# Side-chain variants of a minibinder against a D-Ala-D-Ala carboxypeptidase family metallohydrolase

The surface that the binder covers centres on an exposed β-strand near the end of the target chain and extends over a neighbouring strand and several loops. The target is a D-Ala-D-Ala carboxypeptidase family metallohydrolase from Bacteroidota, possibly one domain of it, and the binder is a 65-residue miniprotein. All structures and binding effects described here are computed predictions rather than measurements.

Target sequence: MQLTKNFTLEEMIRSSTASRRGFNEQFKPGPEIISNLQGLCTNILQPLRDYIMMPIFVSSGYRCEQLNKAVGGVKNSQHLTGEAADLQAVGAMENCELFEAIKKAKLPFDQLLWEFGDGQNPDWVHVSFSPQNRRQVLYIGR

Starting binder: MSERDDIYKQRFIRLFNRVARKNGVDIYQPITARLDTRIGQVRLEAVGGGVERTFEVPVDLSEFR

Predicted complex (target, then binder):
């Protein structure tokens, strides 16, 4: 199912962990989750992709409860509702550049997280779209 | 993505929210937060009413060992 020009439902629900462990609810998101993923892609991911003119890898989108628990996610994670995605830059782009592009494009994020890494780049970028509209920028380190 | 990374992320977010609240910063408004583990300090930047405020708050790092 195509959510936007460059983003599909399939990539937003993909999980090798869920496949391996048999968490089948991961691949059967309800209409509310699909609606939230549509909003995230329409308002954040597609505009970001258009801004940077480079592909974006979505390493994690929607997580069902079993998956979220298995990966140690918090009970109130925005991945549970399809409101968040973990992103990695592709090709010559660095994850830090992806992070900065989200701010420069003034995308309407709820949370923008620099997650871990080596001080120069995060290991990945977490972004969410939510009615909370907190516009928080947090640097999460080890 | 590792399960331990998600646990650490939860701890960082709790820390940032705690620091924000103790300093009168509404966690439902724009904030930027970072932990400097070298000196045990949270740097918090907030924009409220069009005014940017910066806080540098000492914190106990024992939960991040």
């Amino acid at each position: 199912m195509q959510l936007t020009k460059n983003f599909t439902l399939e990539e937003m629900i993909r999980s090798s962990t869920a496949s391996r462990r048999g968490f089948n609810e991961q691949f059967k998101p309800g209409p509310e989750i699909i609606s939230n993923l549509q909003g995230l892609c329409t308002n954040i991911l597609q505009p970001l992709r258009d801004y940077i003119m480079m592909p974006i890898f979505v390493s994690s989108g929607y997580r069902c409860e079993q998956l979220n628990k298995a990966v140690g996610g918090v009970k109130n994670s925005q991945h549970l509702t399809g409101e968040a995605a973990d992103l990695q830059a592709v090709g010559a782009m660095e994850n830090c550049e992806l992070f900065e592009a989200i701010k420069k494009a003034k995308l309407p994020f709820d949370q923008l997280l620099w997650e871990f890494g080596d001080g120069q780049n995060p290991d990945w970028v977490h972004v969410s779209f939510s009615p909370q509209n907190r516009r928080q920028v947090l640097y999460i380190g080890r | 993505m590792s399960e331990r990374d998600d646990i650490y992320k939860q701890r960082f977010i709790r820390l940032f929210n705690r620091v924000a609240r103790k300093n009168g910063v509404d966690i439902y408004q724009p904030i930027t937060a970072r932990l400097d583990t070298r000196i045990g300090q949270v740097r918090l930047e907030a924009v409220g009413g069009g005014v940017e405020r910066t806080f540098e708050v000492p914190v106990d790092l024992s939960e991040f060992r």

The binder's first strand pairs with the exposed strand, Ile31 and Ala33 supplying backbone hydrogen bonds to target Val137 and, for Ala33, Tyr139. Its first helix lays Phe12 and Phe16 over target Ile140 and Leu138, while its Asp5 and Lys9 form salt bridges with target Arg142 and Glu115.

## Trial 1: tyrosine for Lys9, leucine for Thr32

With tyrosine in place of Lys9 and leucine in place of Thr32, predicted binding is much weaker than for the starting binder. Lys9 lies against target Glu115 and Ile140 and hydrogen-bonds to target His126, while Thr32 rests on target Val137. The variant cannot be placed reliably, so its contacts are unknown, and either mutation could be responsible.

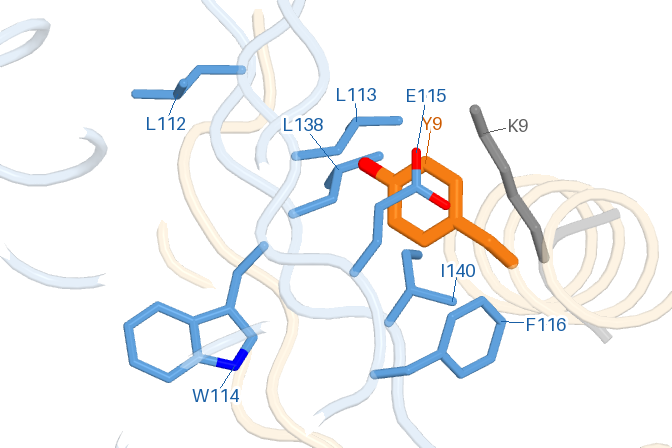
Tyrosine in place of Lys9, overlaid on the earlier pose near target Glu115, Phe116 and Ile140, with the old side chain gray, the new one orange and target residues blue. Only one of the repeated predictions is pictured each time, with dashes for its possible hydrogen bonds; some don't hold up in repeat predictions, and the text doesn't count them.

## Trial 2: phenylalanine for Ala33

Phenylalanine in place of Ala33 brings a large predicted loss. Alanine's backbone bonds to target Val137 and Tyr139, whereas the variant has no dependable bound arrangement. A plausible inference is that the paired strands leave little room for a large side chain here.

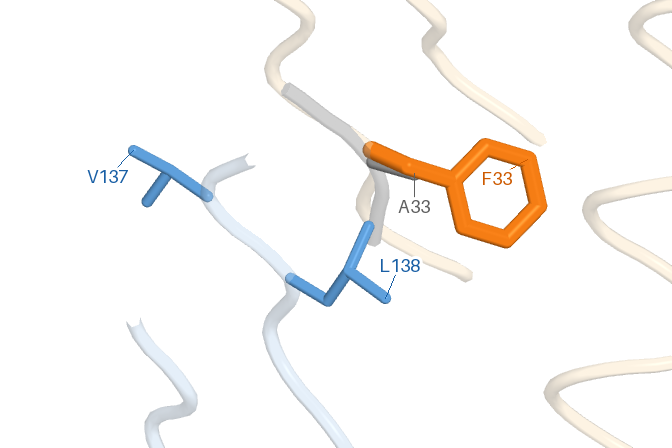
Phenylalanine in place of Ala33, beside target Val137 and Leu138.

## Trial 3: arginine for Met1

Arginine in place of Met1 is predicted to destabilize the complex. Methionine lies against target Trp124, a contact that a charged side chain may suit less well. The variant's position is too uncertain to confirm this.

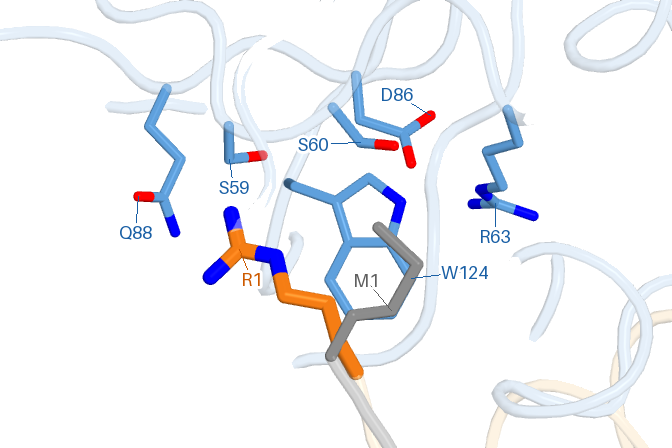
Arginine in place of Met1, overlaid on the earlier pose near target Arg63, Asp86 and Trp124.

## Trial 4: arginine for Asp6, phenylalanine for Ile31

With arginine in place of Asp6 and phenylalanine in place of Ile31, computed binding goes up. In the helix, Arg6 keeps aspartate's contacts with target Gly72 and Gly73 and also reaches Val74 in the same loop. In the strand, Phe31 keeps the backbone bond to target Val137 and offers a broader nonpolar face to target Gln136 and Leu138. Elsewhere, binder Tyr8 meets target Arg142, and binder Tyr28 loses its packing against target Arg134. Either mutation may account for the gain, and both enter the running best.

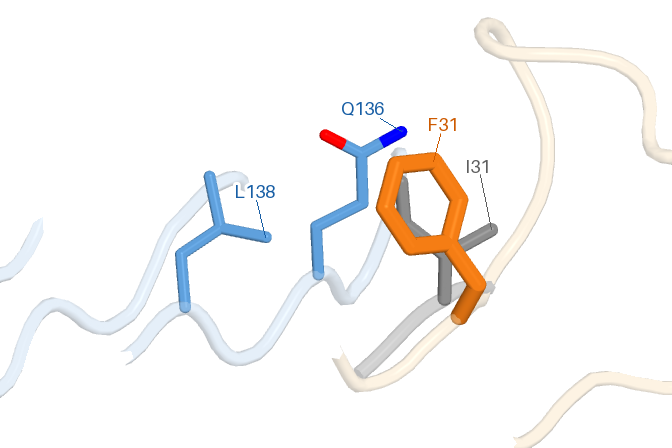
Phenylalanine in place of Ile31, beside target Gln136 and Leu138.

## Trial 5: glutamine for Ile27, proline for Arg34

Glutamine in place of Ile27 and proline in place of Arg34 make predicted binding much weaker. The backbone of loop residue Ile27 bonds to target Gln136, while Arg34 lies along target Tyr139 and hydrogen-bonds to it. No trustworthy model of the new complex emerges. Proline lacks an amide hydrogen and may distort the strand, although its effect is not isolated.

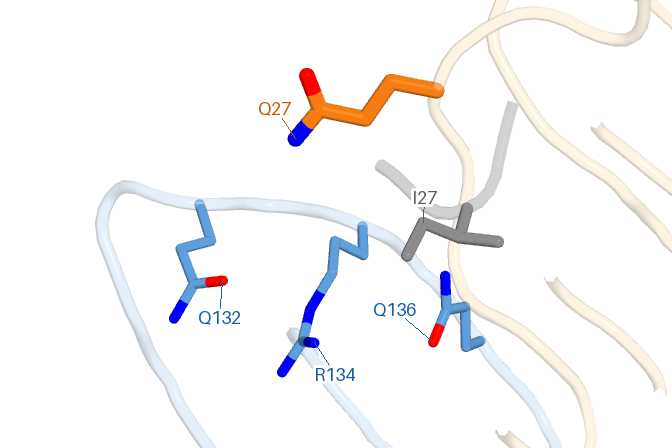
Glutamine in place of Ile27, overlaid on the earlier pose near target Gln132, Arg134 and Gln136.

## Trial 6: methionine for Ala33

With methionine in place of Ala33, computed binding goes down sharply. The backbone bonds to target Val137 and Tyr139 persist, so the contacts do not explain the loss. Since a flexible chain and a rigid ring both fare badly here, size is the likely problem.

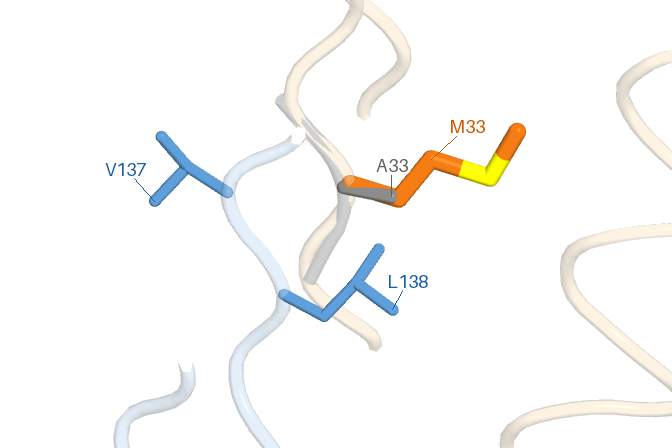
Methionine in place of Ala33, beside target Val137 and Leu138.

## Trial 7: threonine for Phe12

Threonine in place of Phe12 gives a large predicted gain. The phenylalanine ring covers target Ile140 and Gly141. Threonine touches only Ile140, and binder Tyr8, one helical turn away, now reaches target Gly141. The smaller side chain may let the helix settle more comfortably against the target while its methyl group preserves some nonpolar contact. Thr12 is carried forward.

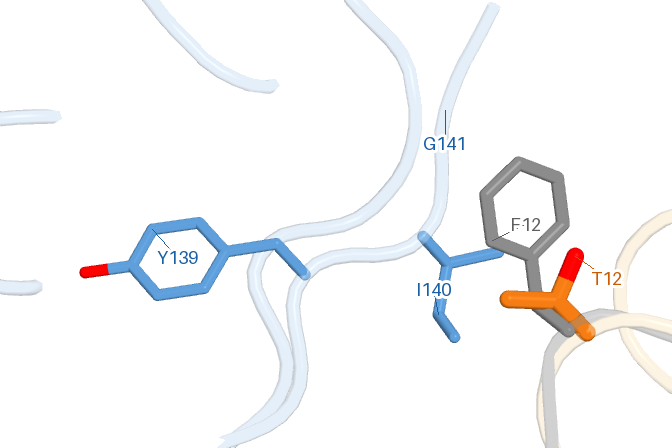
Threonine in place of Phe12, beside target Tyr139, Ile140 and Gly141.

## Trial 8: tryptophan for Gln29 and Thr32

Tryptophan in place of both Gln29 and Thr32 is predicted to destabilize the complex greatly. Binder position 29 keeps its backbone bond to target Gln136, and Trp32 extends threonine's contact with target Val137 to include Tyr139. These contacts leave the loss unexplained, but show that touching more of the target need not help.

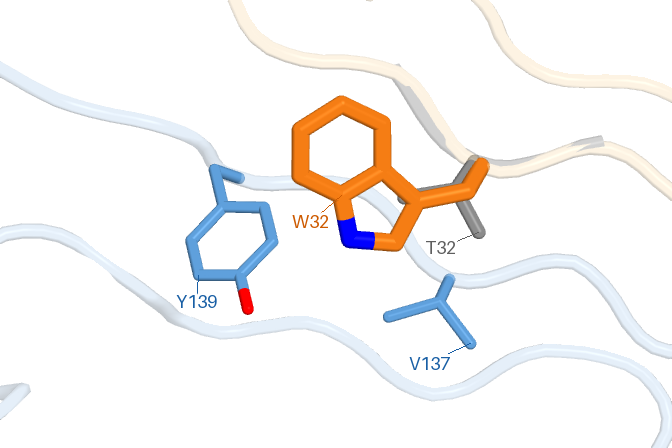
Tryptophan in place of Thr32, beside target Val137 and Tyr139.

## Trial 9: leucine for Gly48, valine for Phe64

With leucine in place of Gly48 and valine in place of Phe64, predicted binding is stronger. Position 48 lies in the binder's second strand and position 64 in its terminal loop, and neither touches the target consistently before or after. The benefit may act indirectly through the binder's own fold and cannot be assigned to either mutation. Both join the running best.

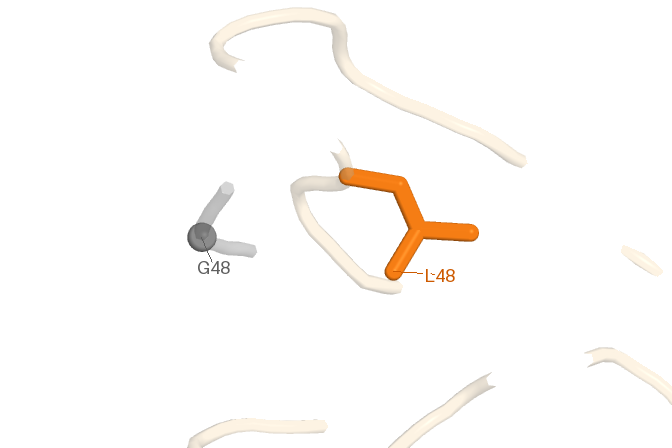
Leucine in place of Gly48, with the old binder overlaid on the new pose and no target residue near enough to draw.

## Trial 10: arginine for Lys9

Arginine in place of Lys9 leaves computed binding essentially unchanged. It preserves the salt bridge to target Glu115 and the contact with target Ile140, and also touches target Phe116. One long, positively charged side chain appears to serve as well as the other, and the running best keeps lysine.

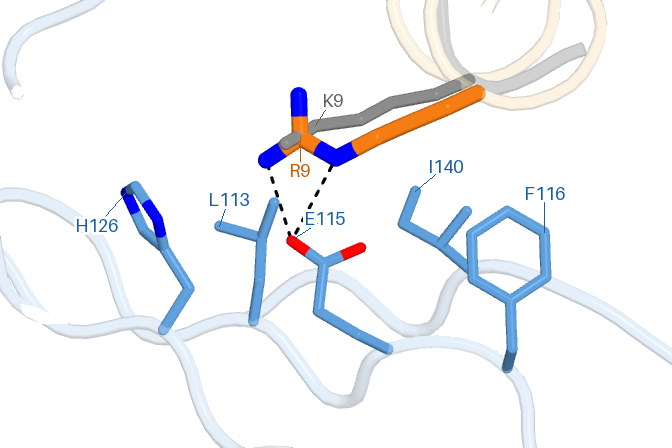
Arginine in place of Lys9, near target Glu115, Phe116 and Ile140.

## Trial 11: lysine for Thr32, glycine for Arg34

Lysine in place of Thr32, together with glycine in place of Arg34, produces a large predicted loss. Lys32 touches target Tyr139 as well as Val137, but brings its positive charge near target Lys103. Gly34 gives up nearly all of arginine's contact with target Tyr139. Repulsion, lost packing and a more flexible strand could each contribute.

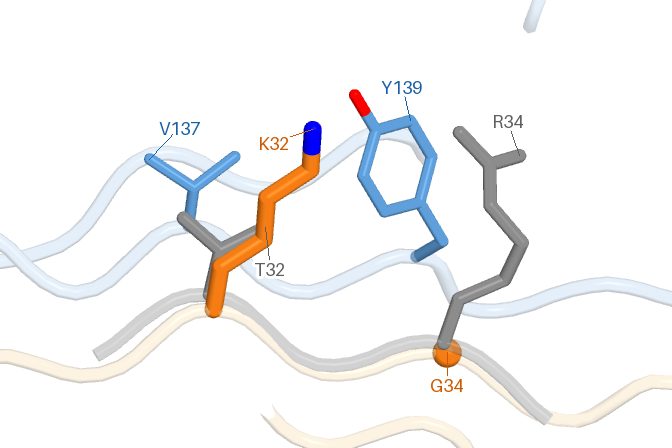
Lysine in place of Thr32 and glycine in place of Arg34, beside target Val137 and Tyr139.

## Trial 12: histidine for Tyr8, tyrosine for Phe31

With histidine in place of Tyr8 and tyrosine in place of Phe31, computed binding goes down. Where Tyr8 rests against target Gly141, histidine hydrogen-bonds to that residue's backbone and touches target Arg142. Tyr31 retains phenylalanine's contacts with target Gln136, Val137 and Leu138. Both mutations add polarity, which may be costly where an interface excludes water, but their effects cannot be separated.

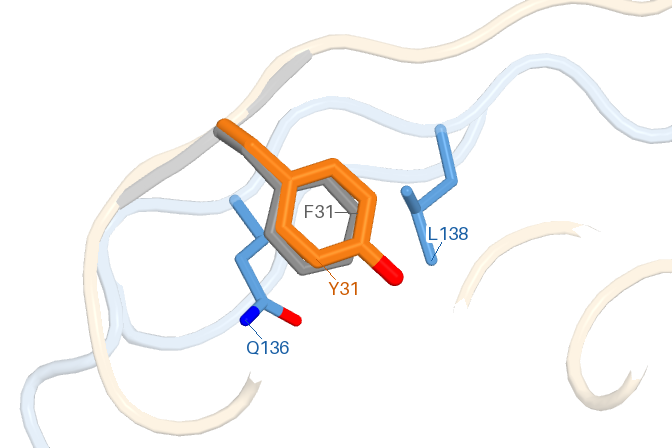
Tyrosine in place of Phe31, beside target Gln136 and Leu138.

## Trial 13: glutamine for Tyr28, tryptophan for Thr32

Glutamine in place of Tyr28 and tryptophan in place of Thr32 leave predicted binding much weaker. Either residue at binder position 28 only grazes target Gln132, Arg134 and Gln136, while Trp32 again adds target Tyr139 to the Val137 contact. Its presence in two large predicted losses casts suspicion on Trp32, although neither tests it alone. Threonine's compact, β-branched shape may suit this strand better.

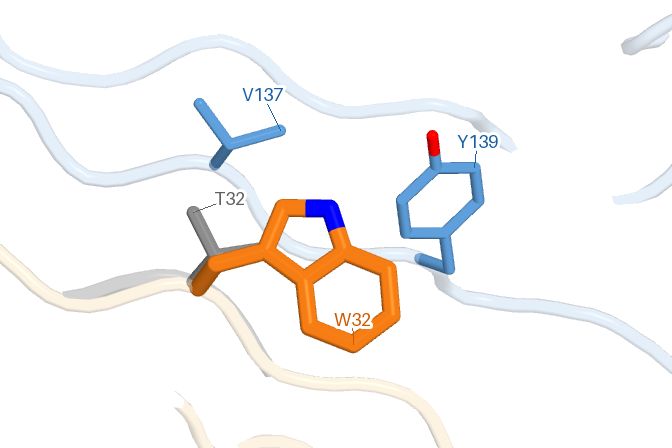
Tryptophan in place of Thr32, with target Val137 and Tyr139.

## Trial 14: glutamate for Lys9

Glutamate in place of Lys9 makes no appreciable difference to predicted binding. The salt bridge with target Glu115 gives way to two neighbouring negative charges, while contact with target Ile140 survives. Tolerance of this reversal suggests that the bridge contributes little overall, perhaps because water screens the charges. Lysine stays in the running best.

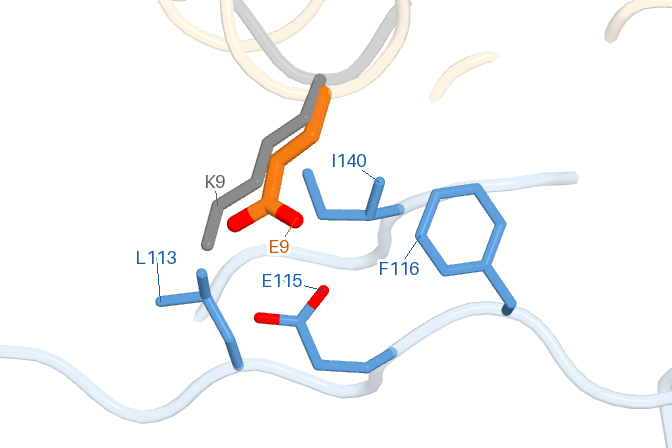
Glutamate in place of Lys9, near target Leu113, Glu115 and Ile140.

## Trial 15: tryptophan for Lys9, asparagine for Phe31

Tryptophan in place of Lys9 and asparagine in place of Phe31 are predicted to destabilize the complex severely. Lys9 contacts target Glu115 and Ile140, and Phe31 covers target Gln136 and Leu138, but their replacements cannot be located with confidence. Small, polar asparagine seems a poor partner for that leucine, though tryptophan's bulk may also matter.

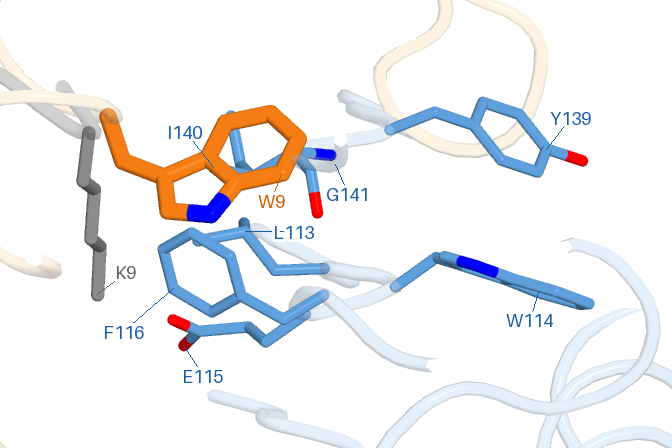
Tryptophan in place of Lys9, overlaid on the earlier pose near target Glu115, Phe116 and Ile140.

## Trial 16: asparagine for Tyr28

With asparagine in place of Tyr28, computed binding holds about level. Both side chains merely brush target Gln132, Arg134 and Gln136, so the ring appears dispensable. This adds indirect support to Trp32 as the cause of the loss in trial 13. The running best retains tyrosine.

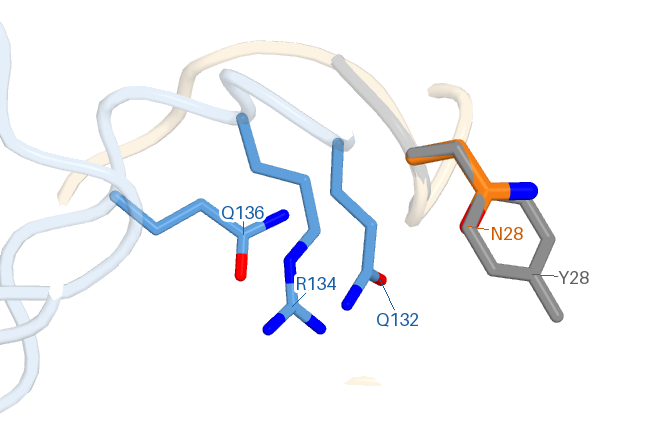
Asparagine in place of Tyr28, near target Gln132, Arg134 and Gln136.

## Trial 17: phenylalanine for Lys9

Phenylalanine in place of Lys9 yields neither a clear predicted gain nor a loss. The salt bridge disappears, but the ring still touches target Glu115 and Ile140 and reaches target Val74 and Leu113. Binder Arg6 also picks up contact with target Val74. The added nonpolar packing may offset whatever little the charge provides, and the mutation is not kept.

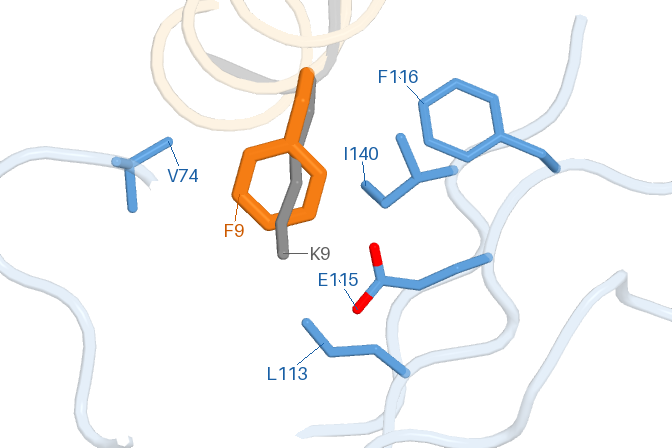
Phenylalanine in place of Lys9, among target Val74, Leu113, Glu115 and Ile140.

## Trial 18: aspartate for Pro30

With aspartate in place of Pro30, computed binding goes down steeply. Both residues lie against target Arg135, and aspartate even adds a backbone hydrogen bond to target Arg134, so the contacts offer no explanation. Proline's rigidity may hold the binder's loop in shape just before the pairing strand.

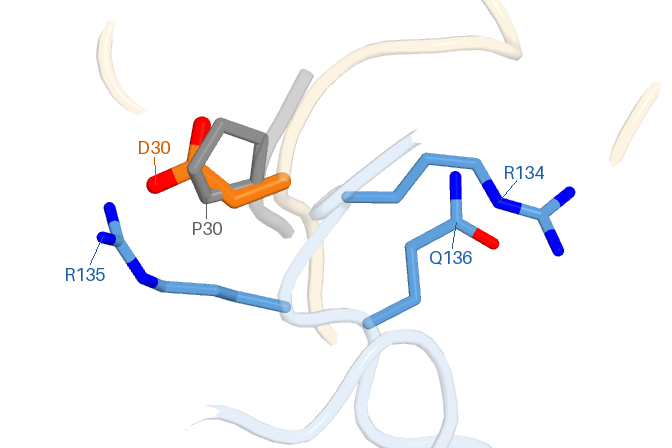
Aspartate in place of Pro30, beside target Arg134, Arg135 and Gln136.

## The resulting design and the target's preferences

The overall best is the design from trial 9, with arginine in place of Asp6, threonine in place of Phe12, phenylalanine in place of Ile31, leucine in place of Gly48 and valine in place of Phe64. Its predicted binding is much stronger than that of the starting binder, and its interface is modelled with confidence.

Final binder: MSERDRIYKQRTIRLFNRVARKNGVDIYQPFTARLDTRIGQVRLEAVLGGVERTFEVPVDLSEVR

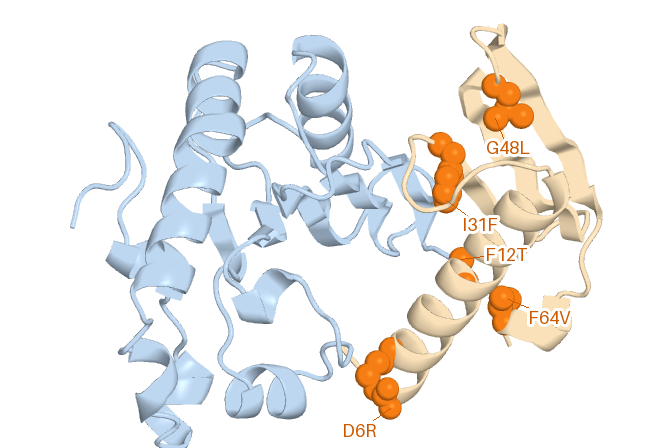
The whole final complex, with the target pale blue, the binder pale orange and the side chains that differ from the start as orange spheres.

The predictions favor a binder whose residues 31 to 34 lie along the target's exposed strand, bonded through the backbone to target Val137 and Tyr139. Binder position 33 does best as alanine rather than phenylalanine or methionine, and position 30 as proline rather than aspartate. Evidence from paired mutations, and therefore less certain, supports nonpolar Phe31 over target Leu138, compact Thr32 on target Val137 and Arg34 along target Tyr139. Binder Arg6, Leu48 and Val64 likewise have support only as members of pairs.

On the binder's helical side, the predictions strongly favor threonine over phenylalanine at position 12, facing target Ile140, and also prefer methionine to arginine at position 1. Position 9 accepts either charge or a phenyl ring, and loop position 28 can do without its aromatic side chain. The changes to avoid are bulk at binder positions 12 and 33, aspartate at 30 and, more tentatively, polar groups at 31, larger side chains at 32, and proline or glycine at 34.